Antibody mutations against a 4'-phosphopantetheinyl transferase

A helical phenylalanine, with a tryptophan one turn away and a lysine-bearing loop just beyond, marks this site on a 4'-phosphopantetheinyl transferase superfamily protein from Lactobacillaceae. The binder is an antibody Fv, numbered sequentially along each chain. All structures and outcomes here come from computation, not experiment.

Target sequence: MIIGIGTDIQEIKRIENILIKYDQLVIGEIYSREEWTSIFNSKTPYLKATILFSMKESVTKAMGTGFRGFKFSDIVVEFGDKINIKILPNNLYEYKHANFHCTFSYSESLVYTTVILERKHA

Starting binder: VH: EVQLVESGGGVVQPGGSLRLSCAASGFNINIYLMHWVRQAPGKGLEWVSVIFGGGSYTYYADSVKGRFSISRDDSKNSLYLQMNSLRTEDTALYYCAKNGFLGYLSKDDNGSGIDVWGQGTTVTVSS VL: QSVLTQPPSASGTPGQRVTISCSGSSSITDDSAVNWYQQLPGTAPKLLIYSDDKRPSGVPDRFSGSKSGTSASLAISGLQSEDEADYYCAAGTNDGKYVFGGGTKLTVL

Predicted starting complex, target first:
């Protein structure tokens, strides 16, 4: 059963400007250690940072009012064959049995992300 | 002028300790990843350690983990490497270096490349 | 443990094109950045190529980088005597470390 949907459009330049200006304040509040390492090692670090940021926006929109008292760094986005979402602290009861279905697209200047939140068993 | 100047190298016995310093000028280190890289005489480059801006994340090469400690003092615009339990294989020229990601002005963003290097300080570990 | 493998030496004559390879299956992926450094004798290293194929300001366009699969390559066209140096590839690892290749000594004949 689909219980939420979120989408986001993010300018790559906006994220670039934030990271250039506020990097030491941003790492612990927006990106997990693993996500930041992934950004740093990327050939296109600002694109990857923007995809991650936009994905977190889409996740919070899909969760709606369920996202409270969490930092963006508590939403961990993992790339692989599929995009996986983890919410810290681990295994929040209300989302323990939910699937996040995530996708993104980008242009030279913009990133688009979409997240569908689905309960595993209706 | 953007510059990194290392100091604190010297001759030390095996098992001894040294603290290296790196003074930065022409930019503030507080937002950058800062590295130590070493080069033994006649050998290639060996990455030693990195410290991240903001979150104080630190990483170490396996060869120095548990013995070396990287730190920064942003108020003094300085980077440090505390080296304990030194071994003869730690003998090298030690470079302080700045990561190019999040460059000071956007035109100088060099990705994960290490774009500013000091001249190095020599550490010799011998009995 | 991540390892970047380079040939220990390369050579060419002035005006030629020379390539230096760098391979590392766990460190070199489609998204990962490969950086290249030039070290002239008696000097600190200098960043030559970043993010696989980009040049920092002041690096001549006869230096170029590329990446395919688990391999990266540095190409030097129009070889000059001042290009005689050691060349290193490098990449970050998934556990936050940074790794240099063993280095390639380029001799200009």
């Amino acid at each position: 059963m689909i219980i939420g949907i979120g989408t986001d459009i993010q300018e790559i330049k906006r994220i670039e400007n934030i990271l250039i200006k506020y990097d030491q304040l941003v790492i612990g509040e927006i990106y997990s250690r693993e996500e930041w390492t992934s950004i740093f090692n990327s050939k296109t670090p600002y694109l990857k940072a923007t995809i991650l940021f936009s994905m977190k926006e889409s996740v919070t929109k899909a969760m709606g009012t369920g996202f409270r008292g969490f930092k963006f760094s508590d939403i961990v986005v993992e790339f692989g064959d599929k995009i996986n979402i983890k919410i810290l602290p681990n295994n929040l009861y209300e989302y323990k049995h939910a699937n996040f279905h995530c996708t993104f697209s980008y242009s030279e200047s913009l990133v688009y992300t979409t997240v569908i939140l689905e309960r595993k068993h209706a | 002028e953007v510059q990194l100047v290392e100091s604190g190298g010297g001759v030390v016995q095996p098992g001894g300790s040294l603290r290296l310093s790196c003074a930065a000028s022409g930019f503030n280190i507080n937002i950058y990843l800062m590295h130590w890289v070493r080069q033994a005489p006649g050998k290639g480059l060996e990455w030693v350690s990195v410290i991240f801006g903001g979150g104080s994340y630190t990483y170490y090469a396996d060869s120095v983990k548990g013995r070396f400690s990287i730190s920064r003092d942003d108020s003094k615009n300085s980077l440090y490497l505390q080296m304990n339990s030194l071994r003869t294989e730690d003998t090298a020229l030690y470079y302080c270096a700045k990561n190019g990601f999040l460059g000071y002005l956007s035109k100088d963003d060099n990705g994960s490349g290490i774009d500013v290097w000091g001249q190095g300080t020599t550490v010799t570990v011998s009995s | 443990q991540s390892v970047l493998t380079q040939p220990p030496s390369a050579s060419g004559t002035p005006g030629q094109r020379v390539t230096i390879s760098c391979s590392g299956s766990s460190s070199i992926t489609d998204d990962s950045a490969v950086n290249w450094y030039q070290q002239l004798p008696g000097t600190a290293p200098k960043l030559l190529i970043y993010s696989d194929d980009k040049r920092p300001s002041g690096v001549p366009d006869r230096f170029s980088g590329s990446k395919s699969g688990t391999s990266a390559s540095l190409a030097i066209s129009g070889l000059q005597s001042e290009d005689e140096a050691d060349y290193y590839c490098a990449a970050g690892t998934n556990d936050g470390k940074y790794v240099f290749g063993g280095g390639t000594k380029l001799t200009v004949l």

Binder residues carry a VH or VL label, and unlabelled residues are the target's. At the start, VH surrounds Arg33, Trp36 and Phe40, while VL meets Asn41, Ser42, Lys43 and Lys48. Each variant is made from and compared with the current lead, initially the starting design.

1. Does combining VH N99Y and VL A33T enhance binding? Prediction: No, it greatly reduces binding. No reliable pose emerges. In the lead, VH Asn99 rests against Phe40, while VL Ala33 touches Lys43 and shares a backbone hydrogen bond with Asn41. Either larger side chain could crowd these close contacts.

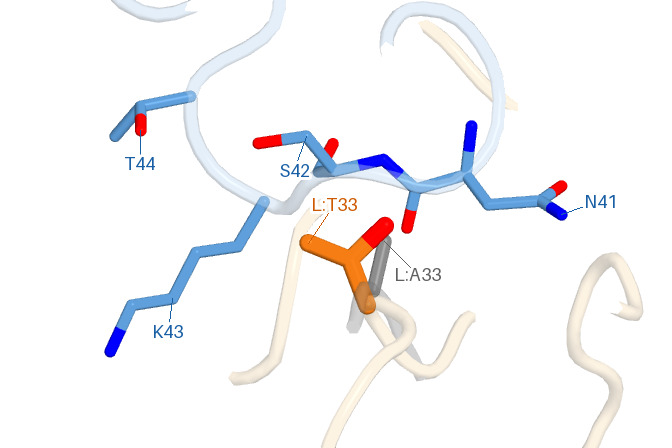
VL A33T near target Asn41 to Thr44, overlaid on the lead's pose, with the old side chain gray, the new one orange and target residues blue. Only one of the repeated predictions is pictured each time, with dashes for its possible hydrogen bonds; only those that persist from model to model count as bonds in the text.

2. Does the VH I31F, VH L102K variant lose or gain affinity? Prediction: Neither, so the lead stays. VH residue 31 only skims the target either way. VH Lys102 gives up the leucine's packing on Leu19, Trp36 and Tyr46 and its backbone hydrogen bond to Tyr46. The contacts do not explain why this costs so little.

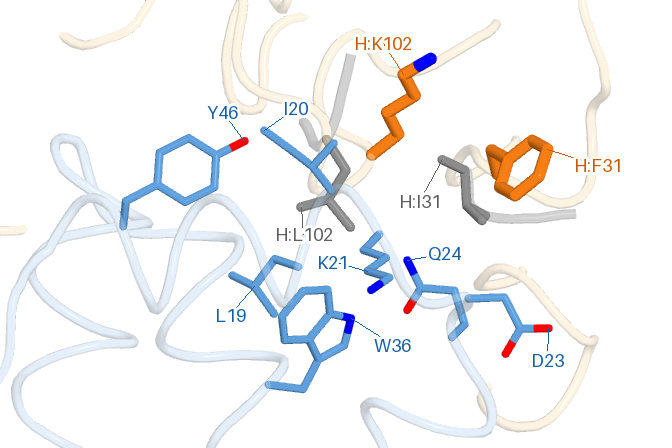
VH L102K and I31F, with target Leu19, Ile20, Asp23, Gln24, Trp36 and Tyr46.

3. What is the verdict on VL S32W with VL A33Q? Prediction: Strongly detrimental. The complex cannot be modelled with confidence. VL Ser32 only grazes Asn41 and Lys43, but VL Ala33 lies backbone to backbone with the target. That may leave too little room for the added bulk, though either mutation could be responsible.

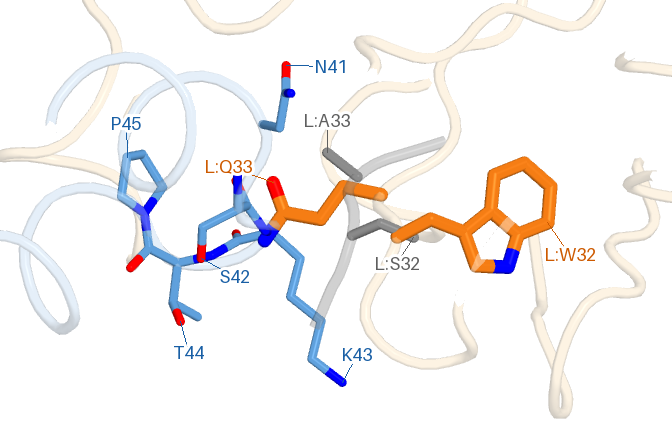
VL A33Q and S32W beside target Asn41 to Pro45, overlaid on the lead's pose.

4. Do VH S106D, VL D30G and VL D52Y make a weaker or stronger partner? Prediction: Much weaker, it appears. The binder shifts, VL residue 30 loses its backbone hydrogen bond to Lys43, and VL Asp31 stops packing on Ser42. VH Asp106 and VL Tyr52 find no stable contact. Removing two acids near Lys43 and adding a flexible glycine may loosen the hold on this loop.

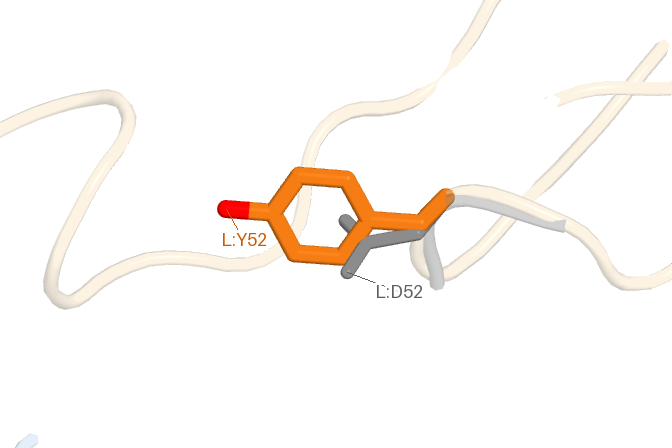
VL D52Y, with the old binder laid onto the new pose and no target residue near enough to draw.

5. Do VH S106Q, VH S112D and VL D31N improve binding? Prediction: No, binding falls sharply. There is no dependable pose. VL Asp31 hydrogen-bonds to Ser42 and Lys43 and forms a salt bridge with Lys48, which neutral asparagine cannot do. VH Asp112 also brings charge to a position that touches Phe40, another possible cause. VH Ser106 has no lasting contact to lose.

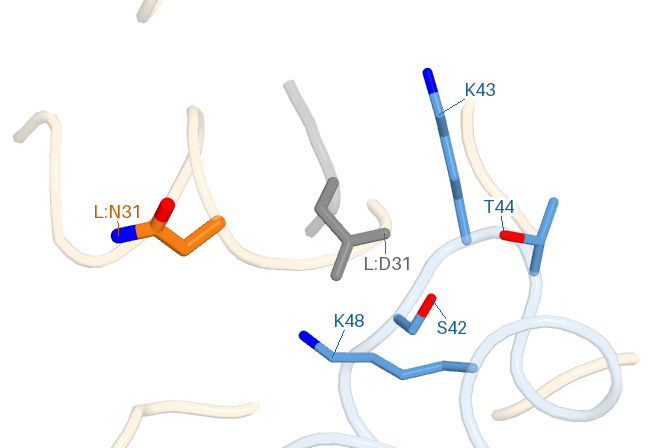
VL D31N with target Ser42, Lys43, Thr44 and Lys48, overlaid on the lead's pose.

6. Is affinity lost or gained with VH G54N, G103Y and D109L? Prediction: A great deal is lost. No convincing complex forms, yet the original residues at most brush Gln24, Leu25 or Tyr46. Contacts explain little here, but the two glycines may allow loop shapes that other residues resist.

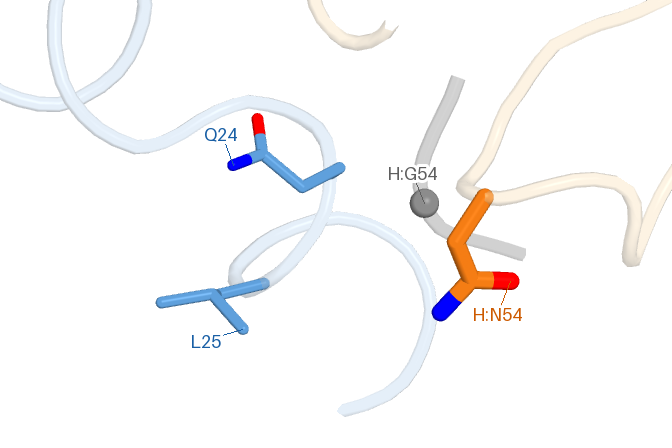
VH G54N near target Gln24 and Leu25, overlaid on the lead's pose.

7. What is the verdict on VH Y59I, VH D109K and VL D31G? Prediction: Highly detrimental. The pose becomes uncertain. Isoleucine cannot supply the hydrogen bonds of VH Tyr59 to Arg33 and Thr37, and glycine cannot replace the salt bridge of VL Asp31. Either loss could matter, as could the charge reversal at VH 109, near Tyr46.

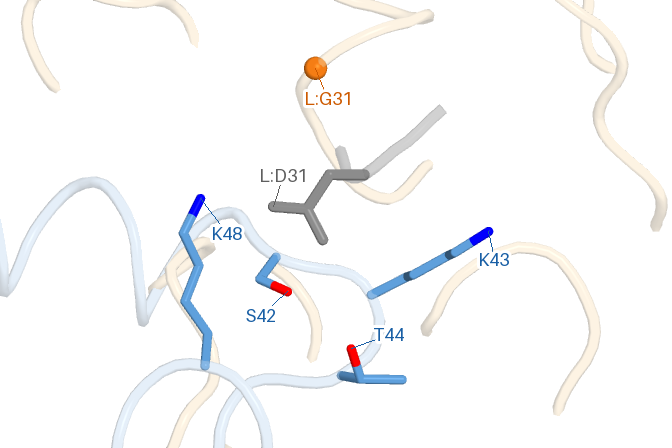
VL D31G with target Ser42, Lys43, Thr44 and Lys48, overlaid on the lead's pose.

8. Do VH N28T, VH G53A and VL S32N give a weaker or stronger partner? Prediction: Stronger, it appears, and this becomes the current lead. VH Thr28 makes no regular contact, VH Ala53 skims Gln24 and VL Asn32 skims Asn41. VH Leu102 even stops packing on Trp36. The contacts leave the gain unexplained, although alanine might steady CDR-H2.

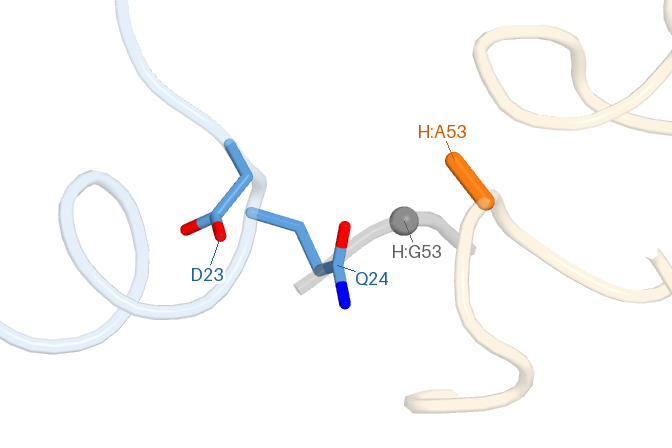
VH G53A beside target Asp23 and Gln24.

9. Does pairing VH L33A with VH N99D enhance binding? Prediction: Yes, and both mutations are carried forward. VH Ala33 still touches Phe40, and VH Asp99 now does too, whereas the asparagine has no stable contact in the preceding lead. VH Phe101 picks up Ile39, and VL Ser51 hydrogen-bonds to the Lys43 backbone. The smaller alanine may let the Phe40 ring settle in more comfortably.

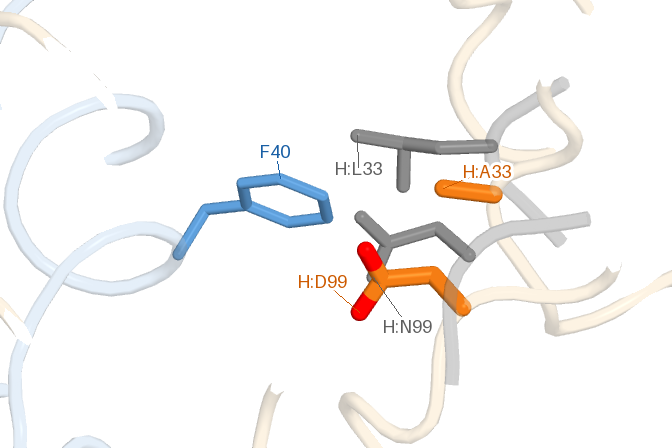
VH L33A and N99D around target Phe40.

10. Does the VH A33L, VL T93V variant lose or gain affinity? Prediction: It loses affinity. The restored leucine still meets Phe40, VL Val93 keeps the backbone hydrogen bond to Asn41, and VL Asp52 even gains a salt bridge with Lys43. The loss fits a preference for alanine beside Phe40, but removing the threonine hydroxyl could also contribute.

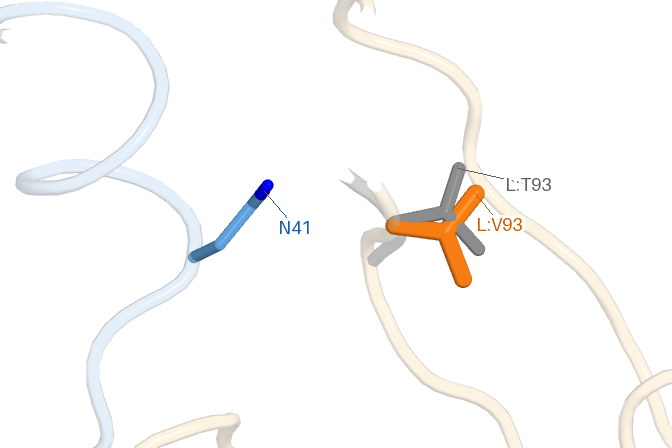
VL T93V beside target Asn41.

11. What is the verdict on VL N32R, S51D and G96A? Prediction: Severely detrimental. No trustworthy pose is found. VL Ser51 packs against Lys43 and bonds to its backbone, a role aspartate may fill poorly despite its complementary charge. Arginine at VL 32 could repel that lysine, and alanine at VL 96 could crowd Thr37.

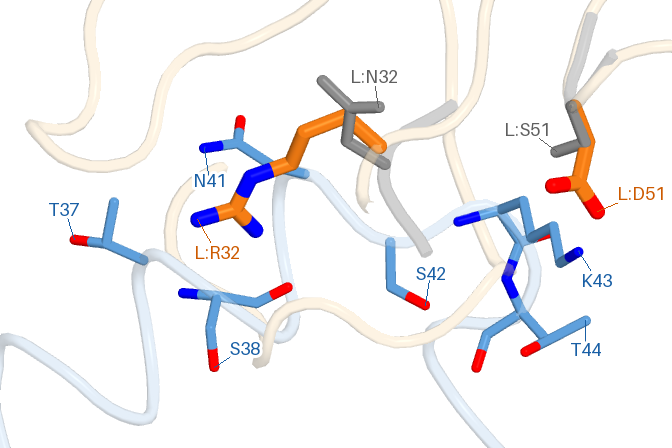
VL N32R and S51D near target Thr37, Ser38 and Asn41 to Thr44, overlaid on the lead's pose.

12. Do VH I31K and VL D30Y make a weaker or stronger partner? Prediction: Stronger, it appears, so this is the new lead. VL Tyr30 keeps the backbone hydrogen bond to Lys43 and adds packing against it, as suits an aromatic ring beside a long lysine. VL Asp52 forms a salt bridge with Lys43, VL Asp31 packs on Lys48, and VH Tyr59 packs on Thr37. VH Lys31, like the isoleucine, hardly reaches Ile20, making the tyrosine the likelier contributor, though it is not tested alone.

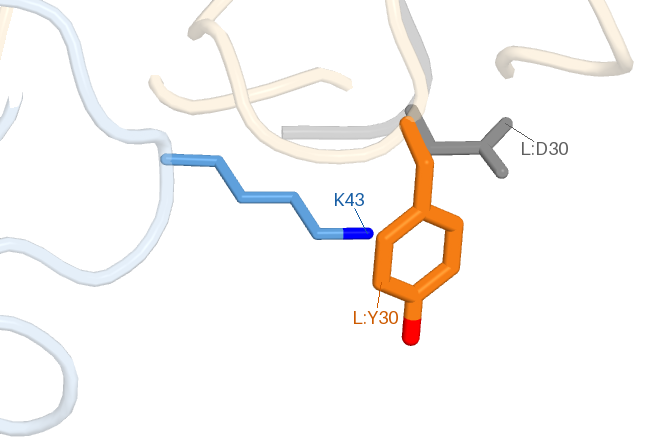
VL D30Y beside target Lys43.

13. Do VL Y30K and N32F improve binding? Prediction: No, they reduce it. VL Phe32 gains packing on Ser38 and Asn41, but VL Lys30 loses hold of Lys43, perhaps through repulsion. Neighboring VL Asp31 also lets go of Ser42 and stops packing on Lys48.

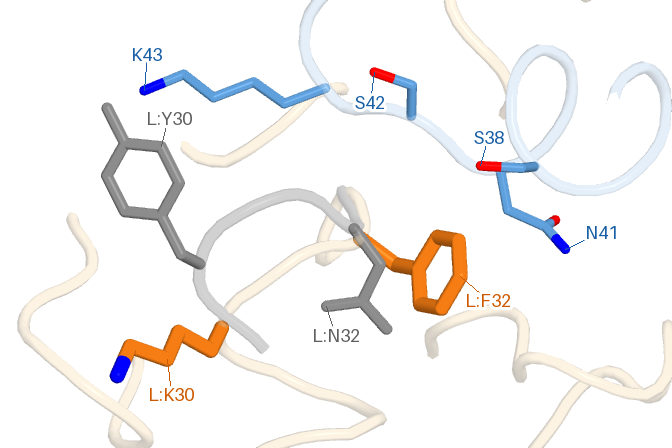
VL N32F and Y30K with target Ser38, Asn41, Ser42 and Lys43.

14. Is affinity lost or gained with VH F101L and S112T? Prediction: It is lost. VH Phe101 spans Trp36, Ile39, Phe40 and Pro45, whereas leucine reaches only the last two. VH Thr112 adds contact with Asn41, but VH Tyr59 stops packing on Thr37. Leucine probably covers too little of this hydrophobic patch.

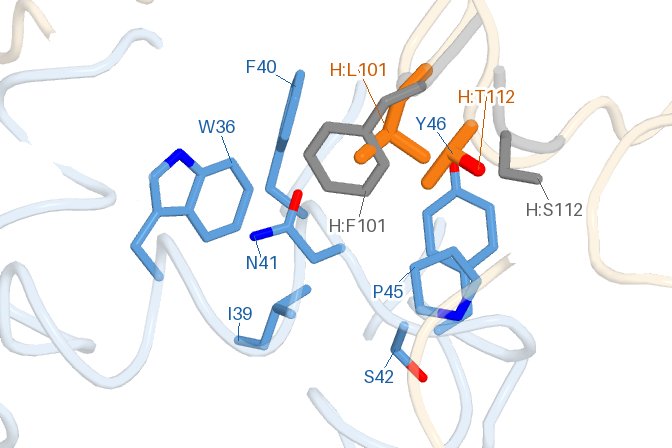
VH F101L and S112T among target Trp36, Ile39 to Ser42, Pro45 and Tyr46.

15. What is the verdict on VH Y57R with VH F101Y? Prediction: Very detrimental. VH Tyr101 keeps only Phe40 of the phenylalanine's partners, suggesting that its hydroxyl fits the nonpolar patch badly. Packing on Leu19, Thr37 and Lys48 also disappears. VH Arg57 preserves contact with Arg33 and Trp36, but places like charges together and may share the blame.

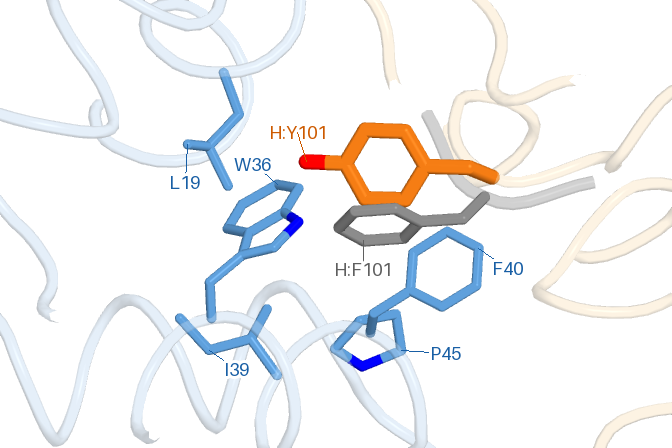
VH F101Y with target Leu19, Trp36, Ile39, Phe40 and Pro45.

16. Do VH D99R and VL N32S give a weaker or stronger partner? Prediction: Weaker, it appears. VH Arg99 still touches Phe40 and adds a hydrogen bond to Asn41, while VL residue 32 remains peripheral. However, VH Phe101 loses Ile39 and Phe40, VH Leu102 moves onto Phe40, and VH Tyr59 stops packing on Thr37. The long arginine may disturb the fit of CDR-H3.

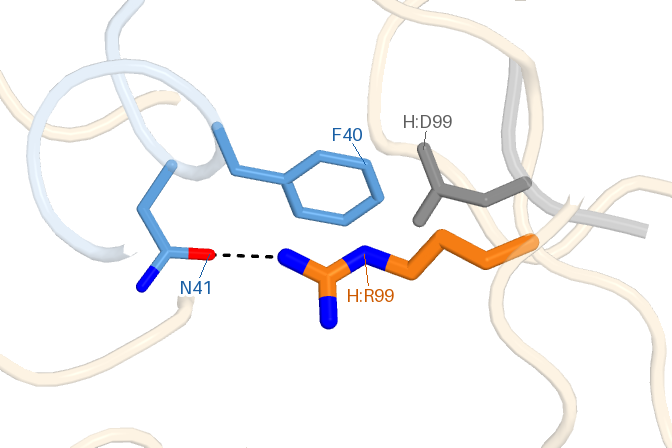
VH D99R beside target Phe40 and Asn41.

The best design overall is variant 12, with a confidently modelled interface and far better predicted binding than the start. It carries VH N28T, I31K, L33A, G53A and N99D, plus VL D30Y and S32N.

Final binder: VH: EVQLVESGGGVVQPGGSLRLSCAASGFTINKYAMHWVRQAPGKGLEWVSVIFAGGSYTYYADSVKGRFSISRDDSKNSLYLQMNSLRTEDTALYYCAKDGFLGYLSKDDNGSGIDVWGQGTTVTVSS VL: QSVLTQPPSASGTPGQRVTISCSGSSSITYDNAVNWYQQLPGTAPKLLIYSDDKRPSGVPDRFSGSKSGTSASLAISGLQSEDEADYYCAAGTNDGKYVFGGGTKLTVL

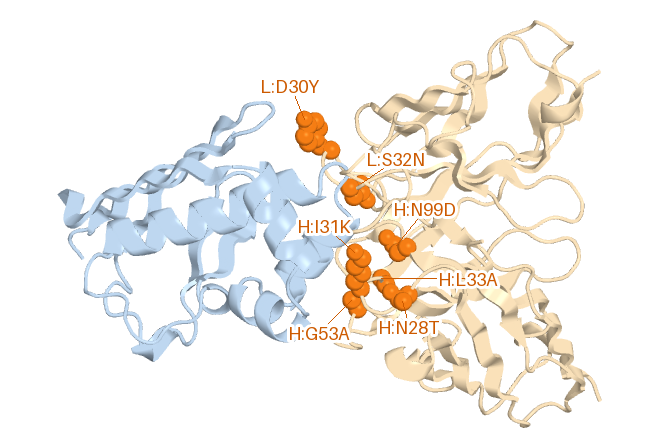
The final complex, with the target pale blue, the binder pale orange and side chains that differ from the start as orange spheres.

The predictions favor a binder that covers Trp36, Ile39, Phe40 and Pro45 with phenylalanine at VH 101, and flanks Phe40 with compact residues, alanine at VH 33 and aspartate at VH 99. Aromatics at VH 52, 57 and 59 line the same helix, with VH Tyr59 hydrogen-bonding to Arg33 and Thr37. VH Leu102 contacts Leu19 and Tyr46 but seems less essential.

Along Asn41 to Lys48, the models favor backbone hydrogen bonds, tyrosine at VL 30 against Lys43, aspartates at VL 31 and 52 to pair with the lysines, and small residues at VL 33 and 51. They argue against extra positive charge near Lys43 or Arg33, bulk at VH 99 or VL 33, and leucine or tyrosine at VH 101. Because every variant combines mutations, these individual preferences remain inferences.